# Tuning an antibody Fv against a DUF2922 protein

The target is a DUF2922 domain-containing protein from Carnobacteriaceae. The antibody's site on it spans strands, loops and part of a helix, and is rich in acidic side chains.

Target sequence: MNESYNLELLFENEEGKARKITIRRPLDGLTEEVVSPVMQAIVDSDLFDDEGLDRYAVASSARYVRTTVDEVFTTAEEK

Starting Fv: VH: QVQLVQSGAEVKKPGASVKVSCKASGYNFLSSPLHWVRQAPGQGLEWIGKIIPSKGSTHFNQKFEDRATLTVDRSTSTVYMELSSLRSEDTAVYYCAKATLNKFIYWGQGTTVTVSS VL: DIQMTQSPSSLSASVGDRVTITCRTSGNDDSDLAWYQQKPGKAPKLLIYNTDNLADAVPSRFSGSGSGTDYTLTISSLQPEDFATYYCQHYEYFKMTFGGGTKVEIK

Predicted starting complex, target first:
């Protein structure tokens, strides 16, 4: 069973377009108290450019994303 | 619960300025841009501009760029829209709106601004 | 500059009718097209975002479609509470534009 488990940090750039930072294999159970200040520090850094715009201008939300793939069938053979 | 509460109605003479407030509550004020949209009597919606409260950065409809100012008071979670050199054509209801990805889900109640001699 | 042509400017229909409102844009980024409902004396209410996604608590009789320059809002079975003015909204590179509105009157 293939599974991925990520923490996604969701932002808007200066234009209001969605931007995302994905943390693979995150620590479990991170809360707003821990994550929000980190996201705000990224916003305040002004280190990231998006064609002349701040890439991370607004810290919107963070979420854990777990994806499980239950393969019904495959025609590919791979070892 | 997200709320945007605007200041009360204003009556102004041509050439004056008006300053409308929008106090946000029920969410992290720094987590969303705040926009201003107006509607003249019997007319459609017209976008004025936005402010990103965490940075204070602003972007305006070109039509208003010379006359509109958006400011923020982070301690009171309030955005101010000031429109100068008022004309009778500026008579409208002025709304603030909280945006997520440029979609306006939460709106203030509106502030009527009347410009007459 | 983004141009928005919304049609019709007004219409009258009976309860239960299928109503279609159209919006034509000169822009090319359909991910930012939205539809709003506004009743007299009230702020607008978001109905549809990203062309075809229903906003929370919006009845399923509302639907959106379109691509490129042509977009539609459809009310599959008009209800008395749907008497309102409807606006499309397009956003591209700090240019936010509303359509001229469509007033829907119930017979």
């Amino acid at each position: 069973m293939n599974e991925s488990y990520n923490l996604e940090l969701l932002f808007e750039n200066e234009e209001g377009k969605a931007r995302k930072i994905t943390i693979r294999r995150p620590l479990d159970g991170l809360t707003e108290e821990v994550v929000s200040p980190v996201m705000q520090a990224i916003v305040d850094s002004d280190l990231f450019d998006d064609e002349g715009l701040d890439r991370y201008a607004v810290a919107s939300s963070a979420r854990y994303v777990r994806t499980t793939v239950d393969e019904v069938f495959t025609t590919a053979e791979e070892k | 619960q997200v709320q945007l509460v605007q200041s009360g109605a204003e009556v102004k003479k041509p050439g004056a300025s008006v300053k409308v407030s929008c106090k946000a509550s029920g969410y992290n004020f720094l987590s969303s841009p705040l926009h201003w949209v107006r509607q003249a009597p019997g007319q459609g919606l017209e976008w004025i501009g936005k402010i990103i409260p965490s940075k204070g950065s602003t972007h305006f409809n070109q039509k208003f760029e010379d006359r509109a100012t958006l400011t923020v008071d982070r301690s009171t979670s309030t955005v101010y829209m000031e429109l100068s050199s008022l004309r009778s054509e500026d008579t409208a209801v002025y709304y603030c709106a909280k945006a997520t990805l440029n979609k306006f889900i939460y709106w203030g109640q509106g502030t009527t601004v009347t410009v007459s001699s | 500059d983004i141009q928005m042509t919304q049609s019709p400017s007004s219409l009258s229909a009976s309860v239960g009718d299928r109503v279609t409102i159209t919006c034509r844009t000169s822009g090319n980024d359909d991910s930012d097209l939205a539809w709003y409902q506004q009743k007299p004396g009230k702020a607008p209410k978001l109905l549809i975002y990203n062309t075809d996604n229903l906003a929370d608590a919006v009845p399923s009789r509302f639907s959106g479609s379109g691509s490129g320059t042509d977009y539609t809002l459809t009310i599959s079975s008009l209800q008395p509470e749907d008497f309102a003015t409807y606006y499309c909204q397009h956003y591209e590179y700090f240019k936010m534009t509303f359509g001229g509105g469509t007033k829907v009157e119930i017979k």

Residues are numbered sequentially along each chain, not by an antibody scheme, and binder residues are marked heavy or light. All structures and outcomes here are computed, and none has been confirmed by experiment.

At the start, both chains meet the target stretch from Glu12 to Ala18, which includes a loop bearing Glu14 and Glu15. The heavy chain also reaches target Val43, Asp46, Asp54, Ala57 and Val58.

## 1. What does heavy Asn102His do in CDR-H3?

Predicted affinity is lower, so the starting design remains the running best. Histidine keeps asparagine's hydrogen bond to the backbone of target Glu15 and adds contact with target Gly16. These contacts do not explain the loss.

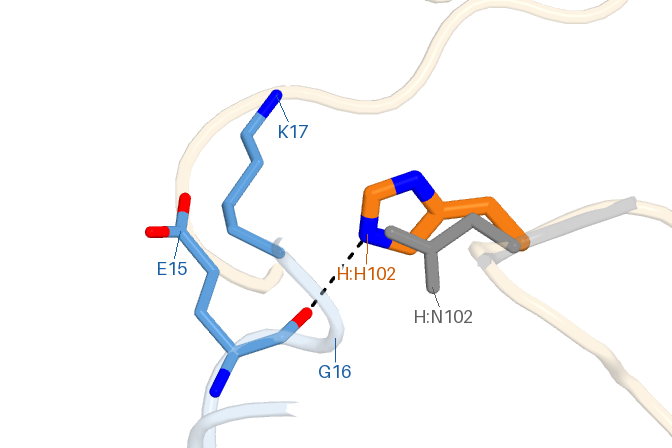
Heavy Asn102His, with the old side chain gray, the new one orange and target Glu15, Gly16 and Lys17 blue. Dashes in these pictures mark polar contacts in a single prediction; the description keeps to bonds found in a majority of the models.

## 2. How does heavy Ser31Asn fare in CDR-H1?

Computed binding stays about level, and serine is retained. Serine only brushes target Val58, Ala59 and Ser60, while the longer asparagine rests against Ala59. That closer fit appears to be worth little.

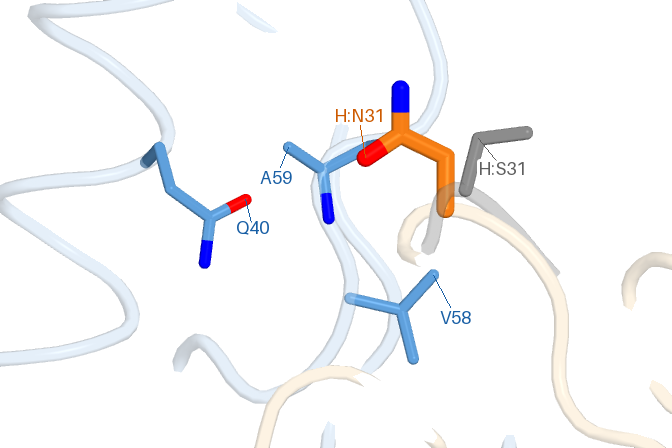
Heavy Ser31Asn beside target Gln40, Val58 and Ala59.

## 3. What follows from heavy Ser32Lys?

The modelled interface deteriorates sharply, and the mutation is dropped. This CDR-H1 serine grazes target Val58, but the lysine variant cannot be placed reliably, so its contacts are unknown. A long, charged side chain may be hard to accommodate here.

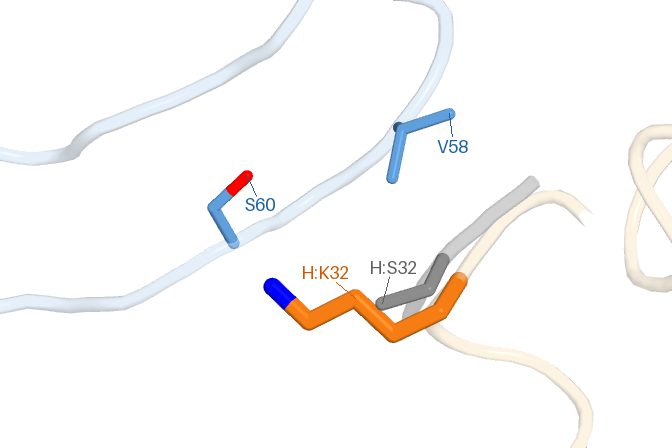
Heavy Ser32Lys with target Val58 and Ser60.

## 4. What about heavy Ser32Ala?

This variant is predicted to bind more tightly and becomes the running best. Alanine makes the same glancing contact with target Val58 as serine, so no new interaction accounts for the gain. Together with the lysine result, it suggests that a small, nonpolar residue suits this position, perhaps by helping to shape the loop.

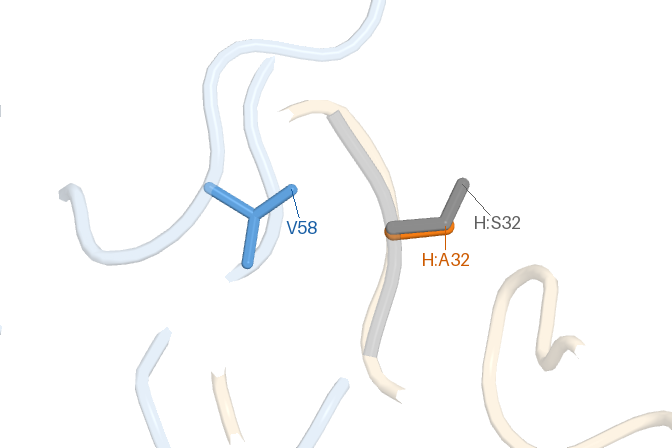
Heavy Ser32Ala next to target Val58.

## 5. How does light Phe94Asp affect binding?

Computed binding goes down, so phenylalanine stays. Its ring in CDR-L3 lies against target Glu14, Glu15 and Leu53, whereas aspartate finds no lasting partner. Light Tyr93 also loses its backbone hydrogen bond to target Glu15, and extra heavy-chain contact with target Ala57 and Lys17 does not compensate. The likely costs are lost packing and a negative charge near the target's glutamates.

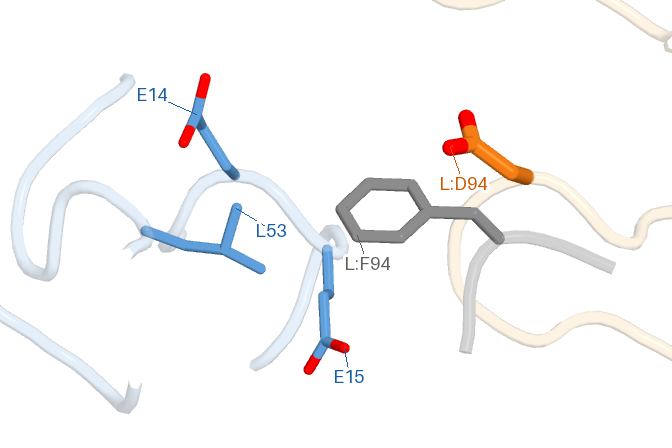
Light Phe94Asp with target Glu14, Glu15 and Leu53.

## 6. What happens with heavy Leu101Arg?

It is expected to reduce affinity greatly and is not kept. Both residues at this CDR-H3 position form a hydrogen bond from their backbone to target Glu12 and sit against target Glu12 and Ala18. The unchanged contacts leave the drop unexplained, though partly burying a charge in place of leucine could be costly. Arginine forms no salt bridge, despite the nearby glutamate.

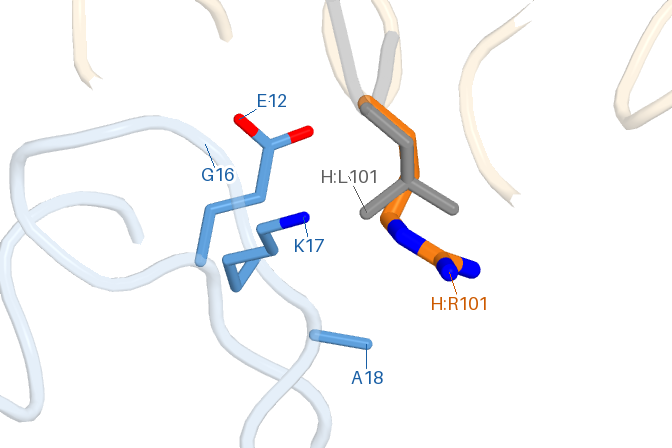
Heavy Leu101Arg among target Glu12, Gly16, Lys17 and Ala18.

## 7. What does heavy Pro33Met change?

The modelled interface improves, and the mutation joins heavy Ser32Ala in the running best. Proline in CDR-H1 contacts only target Val58. Methionine keeps that contact and extends to target Glu14 and Gly16, while heavy Asn102 also settles against Gly16. The longer, flexible side chain probably fills space that proline leaves open.

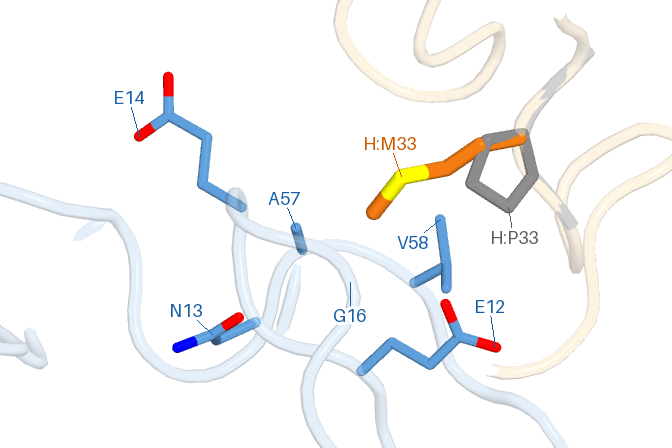
Heavy Pro33Met with target residues including Glu14, Gly16 and Val58.

## 8. How does heavy Leu30Val compare?

Predicted affinity is essentially unchanged, and leucine stays. Either residue in this CDR-H1 position only skims target Gln40 and Val58. Elsewhere, target Ala57 gains contact with heavy Ile52 but loses its backbone hydrogen bond with heavy Ser54, possibly an even trade.

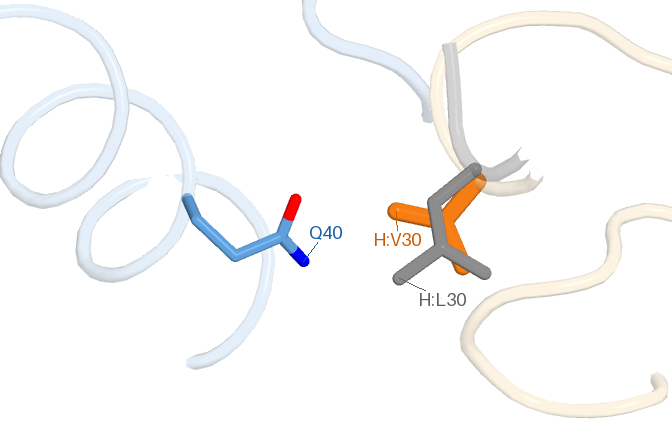
Heavy Leu30Val near target Gln40.

## 9. What comes of heavy Ile52Phe in CDR-H2?

The variant is predicted to bind far more weakly and is set aside. Phenylalanine retains isoleucine's contact with target Glu14 and adds target Ala57. Heavy Lys55 gains a salt bridge to target Glu14, and heavy Asn102 a hydrogen bond to the backbone of target Gly16.

However, heavy Met33 loses contact with target Gly16 and Val58, and heavy Ser54 loses its hydrogen bond to target Ala57. The bulky ring may crowd its neighbours enough to outweigh the new interactions.

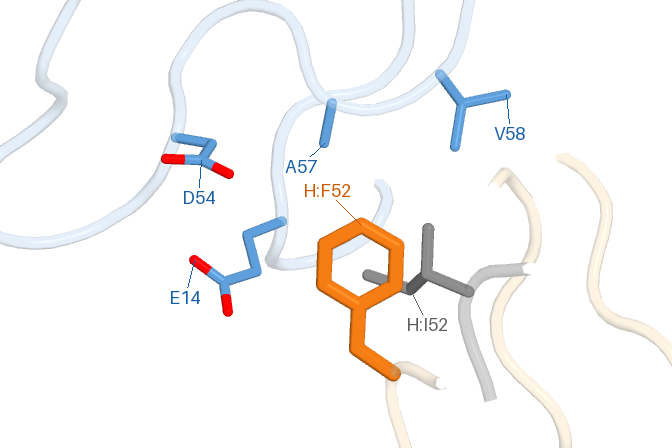
Heavy Ile52Phe amid target Glu14, Asp54, Ala57 and Val58.

## 10. What is the effect of heavy Ser57Lys?

It is expected to enhance affinity and is carried forward alongside heavy Ser32Ala and Pro33Met. This CDR-H2 serine has no consistent contact with the target, but lysine forms salt bridges with target Glu14 and Asp54. Its reach and positive charge plausibly explain the gain on this acidic patch.

The loop's other contacts shift too. Heavy Ile52 meets target Ala57, heavy Ser54 gives up its hydrogen bond there, and heavy Lys55 leans on target Asp44 instead of Val43.

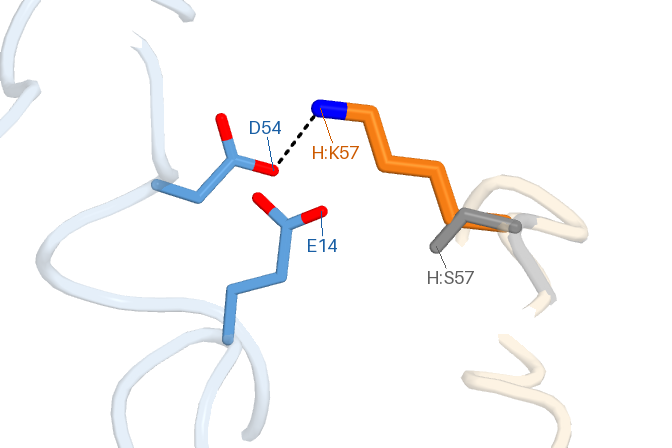
Heavy Ser57Lys with target Glu14 and Asp54.

## 11. How does light Asp32Tyr fare in CDR-L1?

Computed binding hardly moves, and the running best keeps aspartate. Its salt bridge to target Lys17 disappears in the variant, and tyrosine makes no stable contact in return. The bridge seems dispensable, perhaps because light Asp29 pairs with the same lysine.

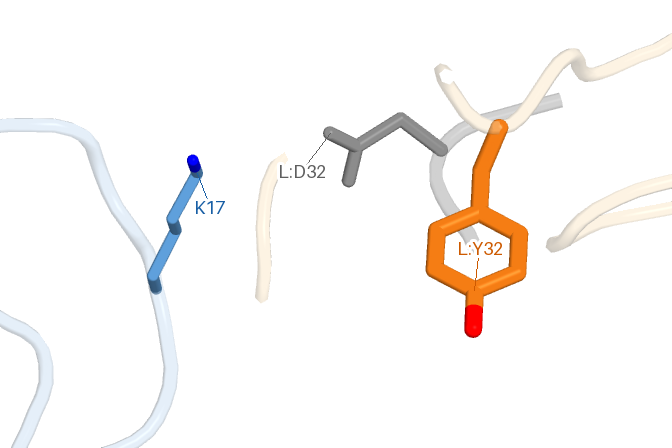
Light Asp32Tyr beside target Lys17.

## 12. What does heavy Ser31Asn do on the current running best?

Predicted affinity is again about the same, so it is not adopted. Where serine lightly touches target Val58, Ala59 and Ser60, asparagine now both rests on Ala59 and hydrogen-bonds to its backbone. That bond may merely replace one with water.

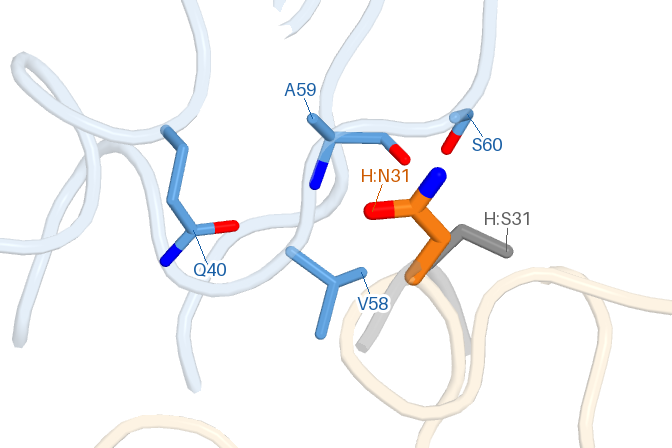
Heavy Ser31Asn with target Gln40, Val58, Ala59 and Ser60.

## 13. What follows from light Tyr93Gly in CDR-L3?

The modelled interface holds about steady, and tyrosine is retained. The ring lies against target Glu15, which glycine scarcely reaches, and heavy Met33 also loses touch with target Gly16. Neither contact appears essential here.

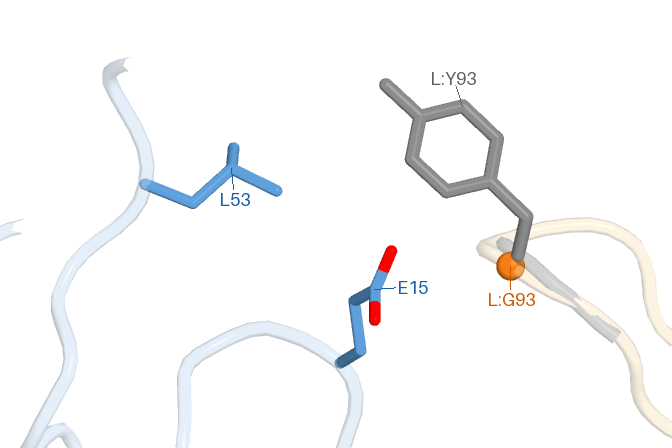
Light Tyr93Gly near target Glu15 and Leu53.

## 14. How does light Ser31Ala compare?

It is predicted to bind about as tightly, leaving the running best unchanged. This CDR-L1 serine has only a faint contact with target Lys17, and alanine has no persistent one. There was probably little to lose.

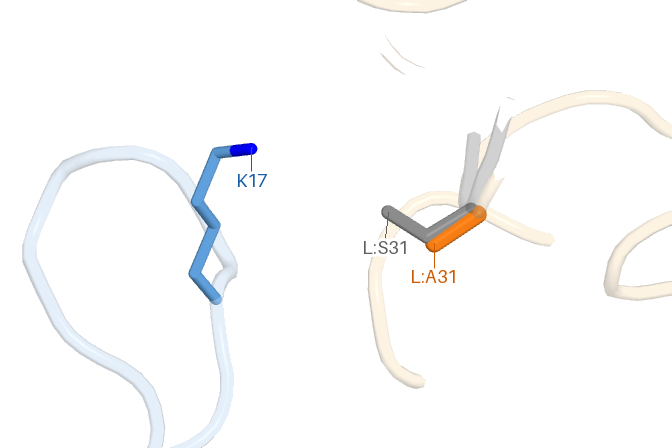
Light Ser31Ala with target Lys17.

## 15. What happens with heavy Lys50Asn in CDR-H2?

Affinity is expected to stay much the same, and lysine remains. Its hydrogen bond to the backbone of target Glu14 is lost, and the shorter asparagine has no regular partner on the target. Heavy Met33 loses contact with target Gly16, while heavy Lys57 gains packing against target Glu14, which may compensate.

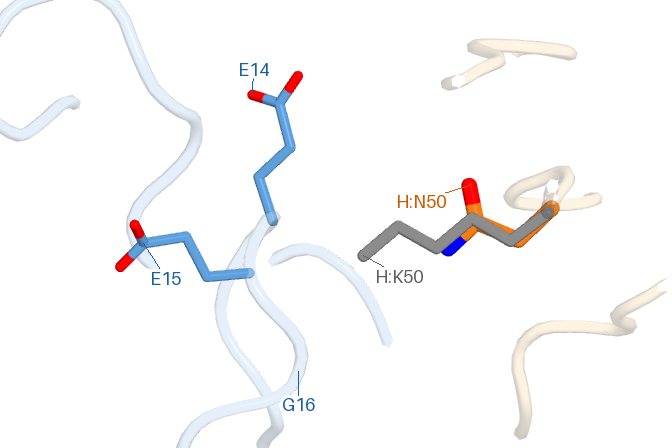
Heavy Lys50Asn beside target Glu14, Glu15 and Gly16.

## 16. What does light Tyr93Ala change?

Computed binding is about level, and the mutation is left out. Alanine just grazes target Glu15, where tyrosine makes fuller contact. As with glycine, the result suggests that this ring contributes little.

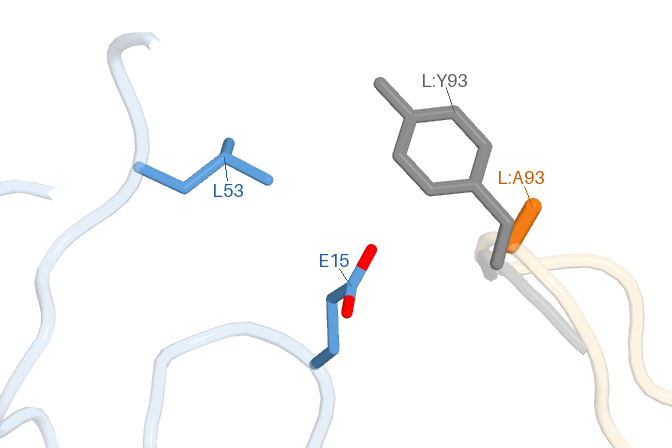
Light Tyr93Ala with target Glu15 and Leu53.

## Which design comes out ahead?

The best design is variant 10, carrying heavy Ser32Ala, Pro33Met and Ser57Lys. Its predicted affinity is far higher than that of the starting Fv, and its interface is modelled with confidence.

Final Fv: VH: QVQLVQSGAEVKKPGASVKVSCKASGYNFLSAMLHWVRQAPGQGLEWIGKIIPSKGKTHFNQKFEDRATLTVDRSTSTVYMELSSLRSEDTAVYYCAKATLNKFIYWGQGTTVTVSS VL: DIQMTQSPSSLSASVGDRVTITCRTSGNDDSDLAWYQQKPGKAPKLLIYNTDNLADAVPSRFSGSGSGTDYTLTISSLQPEDFATYYCQHYEYFKMTFGGGTKVEIK

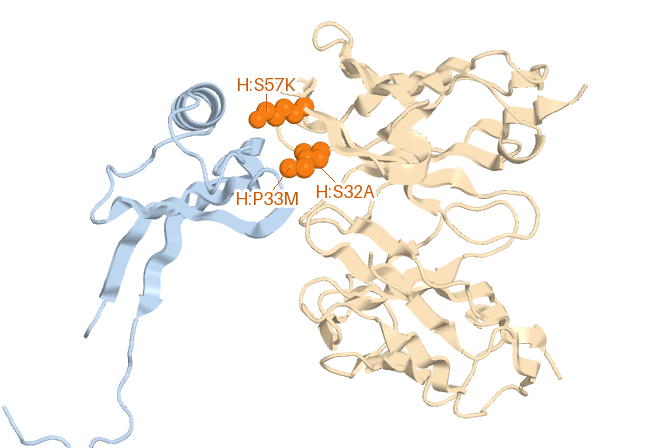
The whole final complex, with the target pale blue, the binder pale orange and side chains that differ from the start as orange spheres.

## What does this target want from a binder?

The predictions favor positive charge in CDR-H2, where it can reach the target's acids. Heavy Lys57 pairs with target Glu14 and Asp54, and heavy Lys55 with target Asp46 and Asp54. Heavy His59 and light Tyr91 add hydrogen bonds to target Glu14 and Glu15, respectively. Of these binder positions, only heavy 57 is tested by mutation.

They also favor nonpolar side chains of suitable size: a small alanine at heavy 32, a flexible methionine at heavy 33, isoleucine at heavy 52, leucine at heavy 101 and phenylalanine at light 94. At heavy 102, asparagine is preferred to histidine.

The mutations most worth avoiding, by prediction, put a long, charged residue at heavy 32 or 101, or phenylalanine at heavy 52. Aspartate at light 94 is also unfavorable. Heavy 30, 31 and 50 and light 31, 32 and 93 tolerate the substitutions tried without benefiting from them, so gaining or losing a contact is not enough to foretell a change in computed binding.